Client: The target is an RNA-binding protein from Chloroflexota: MVAKEGKMCLAKVYLSTNGQRELLVEEVTSLKIEGKMLHLRTLFGEQKEIAAAVREVDFQNSTITLDKLG

The starting antibody Fv, each chain numbered sequentially: VH: QVQLVQSGAEVKKPGSSVKVSCKASGGTLRKQAISWVRQAPGQGLEWMGWIISFGNLENYAQKFQGRVIITADESSNTAYMELNSLKSEDTAVYYCAKNPFRGRGGKPSIGGYYIDIWGQGTMVTVSS VL: DIVLTQTPLSLPVSLGDQASISCRSSQSLLDSDGNTYLHWYLQKPGQSPKLLIYKVSNRYSGVPDRFSGSGSGTDFTLKISRVEAEDLGVYFCSQTRLNDPVTFGAGTKLELK

Predicted starting complex, target first:
């Protein structure tokens, strides 16, 4: 579902573990929540699934921080 | 103050699709979350899903998964909700709605959103 | 999904009465960030819902101070200290817990006796 808004609407996605966060994907074009799974697509067409919950959405910096489900 | 103006009422046959638009004025949909909520006649409110414009973060209610597509177009400042395979029980008023923008330092989270501004509603009637 | 149960479903009042509306959640609405994401809306006939109270007890801009919200965990209350004609309509509670689908209570109709 890349570029449905007519321009690039990218997010940086971080994974948070015990108060530390690391960059998981630099440029995400789609992220869909289905239960405890997140389905993401990168700018380069790569698709990933991760067991995580959304911890934070930062609208100022266009970042999404995930908590890994364990 | 942002206002959300929705497209006009529609009458549809069962099995067809509807696409309702929601245009923002007095502000931008850029870096916003847009929800769609419906209300059948005489009934309560039913959340259908959210979209966030960056990263196209989507979350749909389980009931609508696979039938609803929510999109946002920043260039036209318009959000859309498309509902496919319409049935008579889909007859309802459909609202778009947005979260407040808190700006720097007061960053909202997806779980911290509450809906503050609603569109005027779009009546969709599904009848044979 | 988190179920919100409102009581009463209908609340007949006279103008000037105090009104009290309950919302009970099927699970705690306290989220990992320490906030409780329970909100109250008023829908007047023929209108869209309008936000009254967000995060349990915070009045939205322009909402009169006769409206107050309280509660914690699973039990929440909206109170109107002196009902005015403009307050008549249907009141909904709603929750927006992180990662849960948004849900609404069934509504409480505040109406004249």
């Amino acid at each position: 579902m890349v570029a449905k808004e007519g321009k690039m609407c990218l997010a940086k996605v971080y994974l948070s573990t015990n108060g530390q966060r690391e960059l998981l994907v630099e440029e995400v074009t789609s992220l869909k929540i289905e239960g405890k799974m997140l389905h993401l697509r990168t700018l380069f067409g790569e698709q990933k699934e991760i067991a995580a919950a959304v911890r934070e959405v930062d609208f100022q910096n266009s970042t999404i921080t995930l908590d890994k489900l364990g | 103050q942002v206002q959300l103006v929705q497209s006009g009422a529609e009458v549809k046959k069962p099995g067809s699709s509807v696409k309702v638009s929601c245009k923002a004025s007095g502000g931008t949909l850029r870096k916003q979350a847009i929800s769609w909520v419906r209300q059948a006649p005489g009934q309560g409110l039913e959340w259908m899903g959210w979209i966030i414009s960056f990263g196209n973060l989507e979350n749909y209610a389980q009931k609508f998964q696979g039938r609803v597509i929510i999109t946002a177009d920043e260039s036209s400042n318009t959000a859309y909700m498309e509902l496919n395979s319409l049935k008579s029980e889909d007859t309802a008023v459909y609202y778009c709605a947005k979260n407040p923008f808190r700006g720097r330092g007061g960053k909202p989270s997806i779980g911290g959103y509450y809906i503050d501004i609603w569109g005027q509603g779009t009546m969709v009637t599904v009848s044979s | 999904d988190i179920v919100l149960t409102q009581t009463p479903l209908s609340l007949p009042v006279s103008l000037g009465d105090q009104a009290s509306i309950s919302c009970r959640s099927s699970q705690s609405l306290l989220d990992s960030d320490g906030n409780t994401y329970l909100h109250w809306y008023l829908q007047k006939p023929g209108q869209s819902p309008k936000l009254l109270i967000y995060k349990v007890s915070n009045r939205y801009s322009g909402v009169p101070d006769r409206f107050s919200g309280s509660g914690s965990g699973t039990d929440f209350t909206l109170k109107i200290s002196r009902v005015e004609a403009e307050d008549l309509g249907v009141y909904f509670c709603s929750q927006t817990r992180l990662n849960d689908p948004v849900t609404f209570g069934a509504g409480t109709k505040l109406e004249l006796k």

Consultant: All structures and binding effects here are computed predictions, not measurements.

Client: After heavy-chain I52Q/F54L/N59L, does the antibody bind more or less avidly?

Consultant: Far less avidly, by prediction. Originally, heavy-chain I52 and F54 lie against target V57 and F59, and heavy-chain N59 against target I33. The variant has no reliable pose, but a polar glutamine and a lost ring may suit this hydrophobic patch poorly.

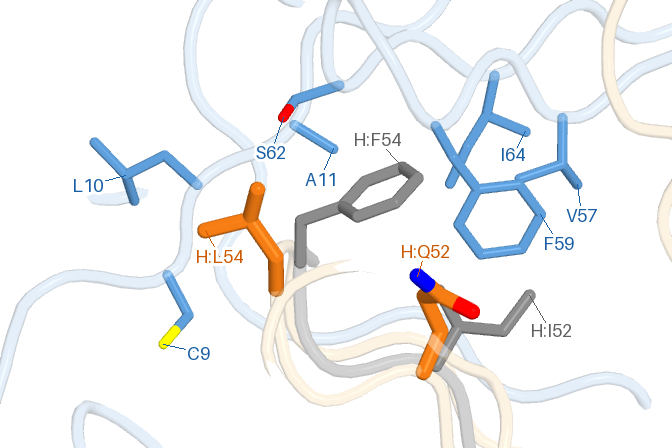
Heavy-chain I52Q/F54L overlaid on the earlier pose near target V57 and F59, with old side chains gray, new ones orange and target residues blue. The close-ups each come from a single predicted structure, whose polar contacts are dashed; a bond that most other predictions lack is treated as absent in the text.

Client: Is heavy-chain G55K/N59F/I110N something I'd regret ordering?

Consultant: Probably; predicted binding gets worse. Heavy-chain G55 makes backbone hydrogen bonds with target C9, S30 and L31, while heavy-chain I110 meets target V57. The new arrangement is uncertain, though asparagine could forfeit that nonpolar contact.

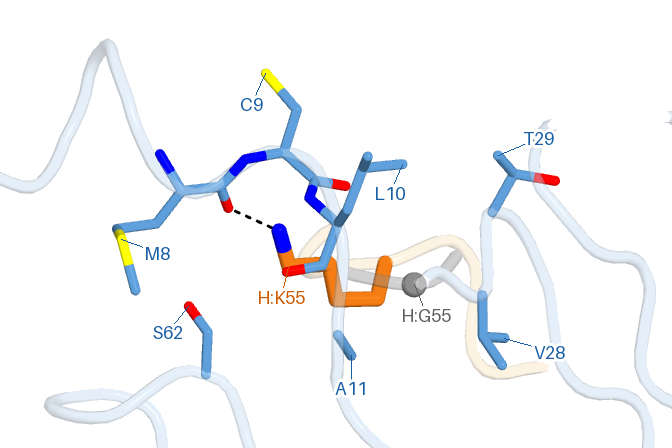
Heavy-chain G55K near target C9, A11 and T29.

Client: Should heavy-chain A33R/F54S/Y113G go into the affinity-maturation round?

Consultant: No; it is predicted to undermine binding severely. Heavy-chain F54 and Y113 both rest on target F59, which heavy-chain A33 grazes. Removing both rings and adding charge nearby plausibly spoils that cluster, although no dependable structure emerges.

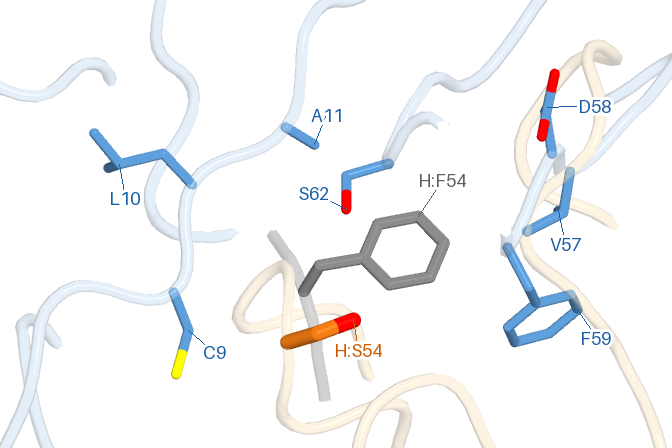
Heavy-chain F54S overlaid on the earlier pose near target V57, F59 and S62.

Client: Pick the word for binding with heavy-chain R30G/I52P/N59L: stronger or weaker?

Consultant: Much weaker, as modelled, with no settled pose. Heavy-chain R30 has no lasting target contact to lose. Proline at heavy-chain 52 may distort CDR-H2 beside target V57 and F59, but this trial cannot separate the substitutions.

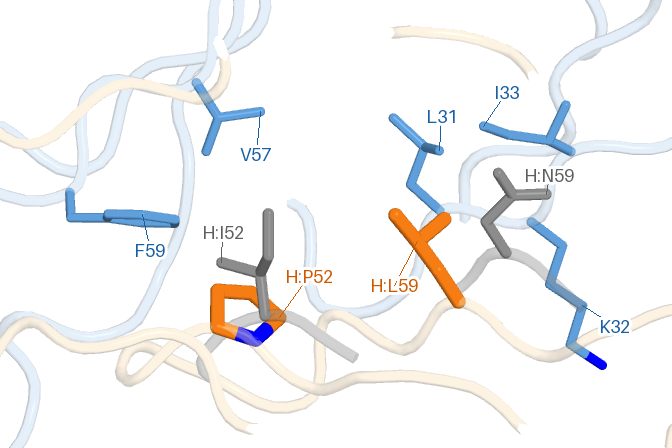
Heavy-chain I52P/N59L near target I33, V57 and F59.

Client: If heavy-chain L57K/F101Y/G103R were made, would you call the result a stronger or weaker binder?

Consultant: Far weaker, by prediction. Heavy-chain L57 nestles among target L31, I33 and I64, whereas heavy-chain F101 and G103 hardly engage. Burying lysine's charge there is probably costly, though the variant's placement is unresolved.

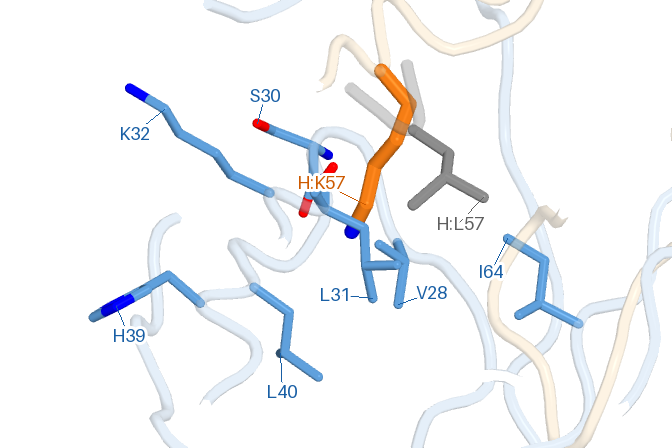
Heavy-chain L57K overlaid on the earlier pose near target L31 and I64.

Client: Does heavy-chain G55E/L57I/P108D represent an improvement in binding?

Consultant: No; computed binding is about equal, so the start remains the running best. In a shifted pose, heavy-chain E55 and I57 reach target F59, and heavy-chain D108 forms a backbone hydrogen bond with target V57. Heavy-chain F54 loses its original packing, perhaps cancelling the gains.

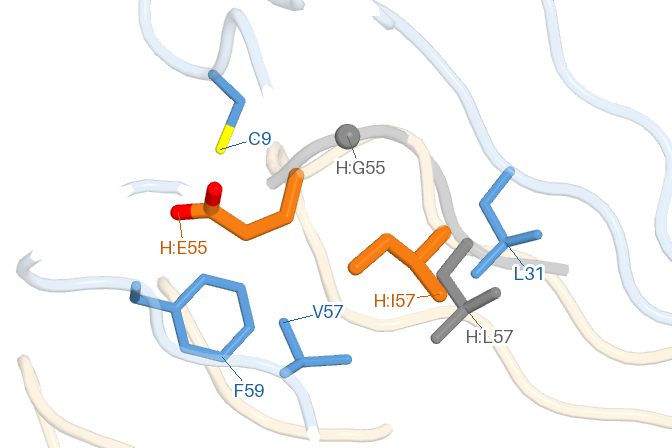
Heavy-chain G55E/L57I near target L31 and F59, with the old binder overlaid on the new pose.

Client: After heavy-chain E58P/F101I with light-chain L98I, is binding more or less avid?

Consultant: Far less avid, the predictions suggest. Heavy-chain E58 pairs its backbone with target L31 and I33; proline lacks the amide hydrogen such pairing uses. Light-chain L98's fit against target V54 and R55 might also suffer. Without a trustworthy pose, both explanations are tentative.

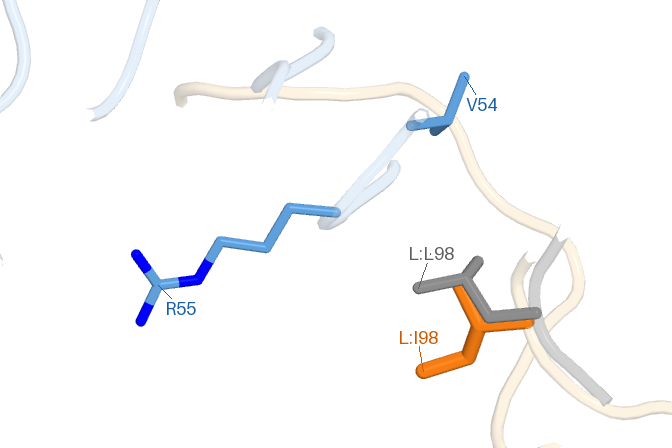
Light-chain L98I overlaid on the earlier pose near target V54 and R55.

Client: Would I regret ordering heavy-chain F54I/G55A/P108K?

Consultant: Not really; predicted binding is essentially unchanged, though nothing is carried forward. The antibody shifts, bringing heavy-chain I54 to target G6, K7 and M8. Heavy-chain A55 now touches target F59, possibly compensating as heavy-chain 52 and 108 leave it.

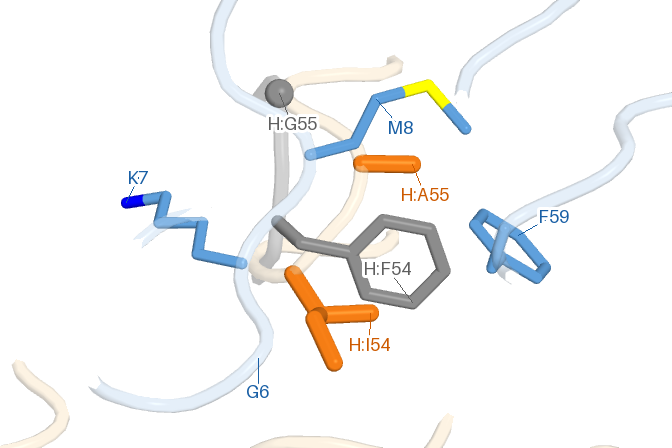
Heavy-chain F54I/G55A near target K7, M8 and F59, with the old binder overlaid on the new pose.

Client: Should heavy-chain F54W/S109L with light-chain N99M go into affinity maturation?

Consultant: No; it lowers predicted binding. Light-chain N99 hydrogen-bonds to target V54's backbone, which methionine's side chain cannot do, and tryptophan may crowd the site by target V57 and F59. The variant's own contacts are uncertain.

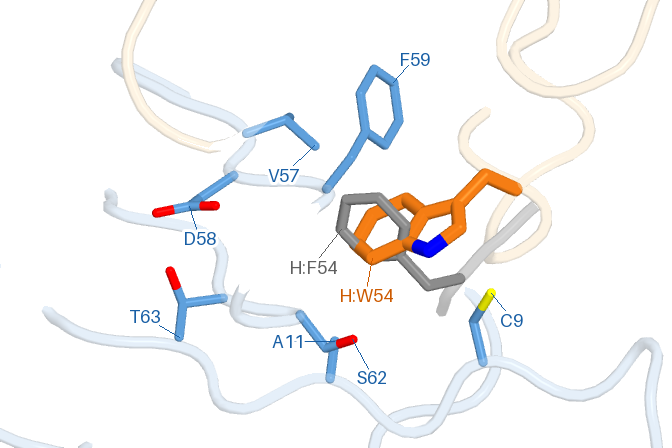
Heavy-chain F54W near target V57, F59 and S62.

Client: Pick the word for heavy-chain I52L/P108I/S109Y: stronger or weaker?

Consultant: Stronger, as modelled, making it the running best. Heavy-chain L52 keeps the contacts with target V57 and F59. Heavy-chain I108, with the amide hydrogen proline lacks, gains a backbone bond to target V57, and heavy-chain Y109 leans on target E56. The pose shifts, adding backbone bonds from heavy-chain Y60 and G106 to target I33 and F59, respectively. This extended pairing may explain the gain.

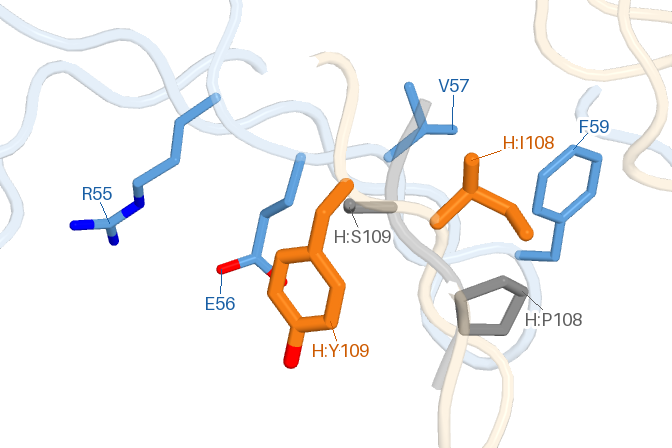
Heavy-chain P108I/S109Y near target E56, V57 and F59.

Client: If heavy-chain G55F/L57I/I108G were added, would you call the result stronger or weaker?

Consultant: Much stronger, by prediction; it becomes the running best. Where glycine only brushes the target, heavy-chain F55 settles among target C9, A11, V57, D58, F59, S62 and I64. Heavy-chain I57 meets target L31, I33 and I64, and heavy-chain G108 retains the backbone bond. Filling a largely hydrophobic hollow probably helps, though no substitution is tested alone.

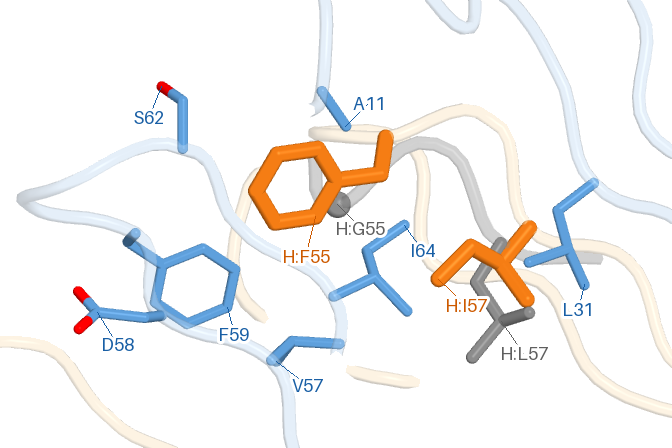
Heavy-chain G55F/L57I near target A11, L31, F59 and I64.

Client: Does heavy-chain F54W/N56V/Y109R represent an improvement?

Consultant: No, a large predicted regression. Heavy-chain W54 and V56 preserve their predecessors' contacts. However, heavy-chain R109 loses tyrosine's hydrogen bond and packing with target E56, and heavy-chain I57 slips off target I33. Those losses may contribute.

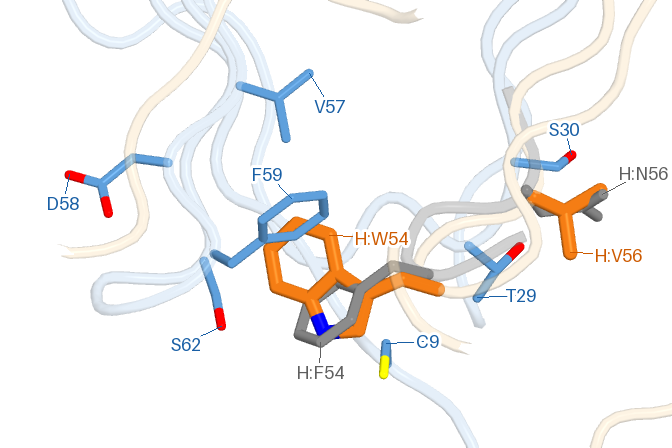
Heavy-chain F54W/N56V near target C9, S30 and F59.

Client: After heavy-chain K31E/F55I/Y109D, does it bind more or less avidly?

Consultant: Far less avidly, as computed. Heavy-chain E31 still touches target F59, but heavy-chain I55 reaches only target A11 and I64, apparently underfilling the hollow. Heavy-chain D109 merely skims target E56, whose like charge may repel it.

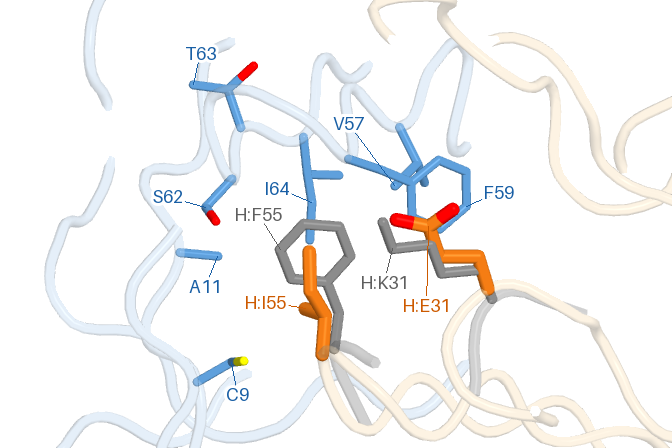
Heavy-chain K31E/F55I near target A11, F59 and I64.

Client: Is heavy-chain F55L/Y109W with light-chain L98A an order I'd regret?

Consultant: Probably; binding is expected to worsen. Heavy-chain L55 misses target V57 and F59, again suggesting the ring fits better. Heavy-chain W109 leaves target E56 for R55, and light-chain A98 gives up an already marginal contact.

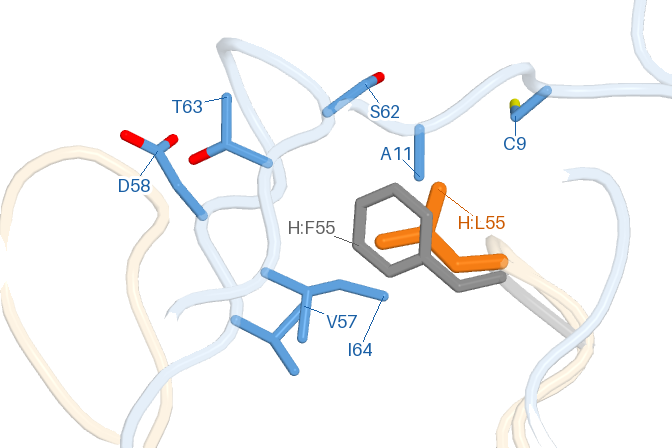
Heavy-chain F55L near target A11, S62 and I64.

Client: Should heavy-chain G106A/K107R/G108R go into affinity maturation?

Consultant: Yes; it boosts predicted binding and is kept. Heavy-chain A106 adds packing against target F59 and Q60, and heavy-chain R108 against target F59, both preserving their backbone bonds. Heavy-chain R107 maintains the salt bridge to target E56, while heavy-chain I110 regains a backbone bond with target R55. Together these seem to outweigh losing heavy-chain F101's packing and Y109's hydrogen bond.

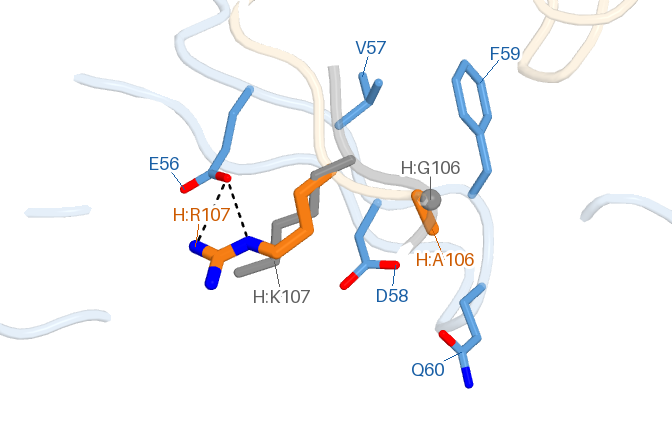
Heavy-chain G106A/K107R near target E56, D58, F59 and Q60.

Client: Which design is best overall?

Consultant: That one, predicted to bind far better than the start. It carries heavy-chain I52L/G55F/L57I/G106A/K107R/P108R/S109Y: VH: QVQLVQSGAEVKKPGSSVKVSCKASGGTLRKQAISWVRQAPGQGLEWMGWILSFFNIENYAQKFQGRVIITADESSNTAYMELNSLKSEDTAVYYCAKNPFRGRGARRYIGGYYIDIWGQGTMVTVSS VL: DIVLTQTPLSLPVSLGDQASISCRSSQSLLDSDGNTYLHWYLQKPGQSPKLLIYKVSNRYSGVPDRFSGSGSGTDFTLKISRVEAEDLGVYFCSQTRLNDPVTFGAGTKLELK

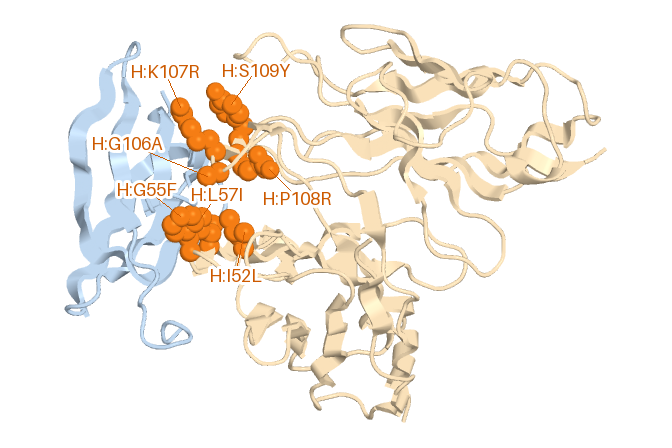
The final complex, target pale blue and binder pale orange, with side chains that differ from the start as orange spheres.

Client: What does this target want from a binder?

Consultant: The predictions favor backbone pairing on two sides: heavy-chain 56, 58 and 60 with target L31 and I33, and heavy-chain 106, 108 and 110 with target F59, V57 and R55. Between them, they favor hydrophobic heavy-chain residues: phenylalanine at 54 and 55, and leucine or isoleucine at 52 and 57. Beside target E56, the favored designs have a positive charge at heavy-chain 107 and tyrosine at 109.

Because substitutions come in groups, the cautions are inferences: on the heavy chain, avoid proline at 52, 58 or 108, charge at 57, shrinking F55 and replacing Y109.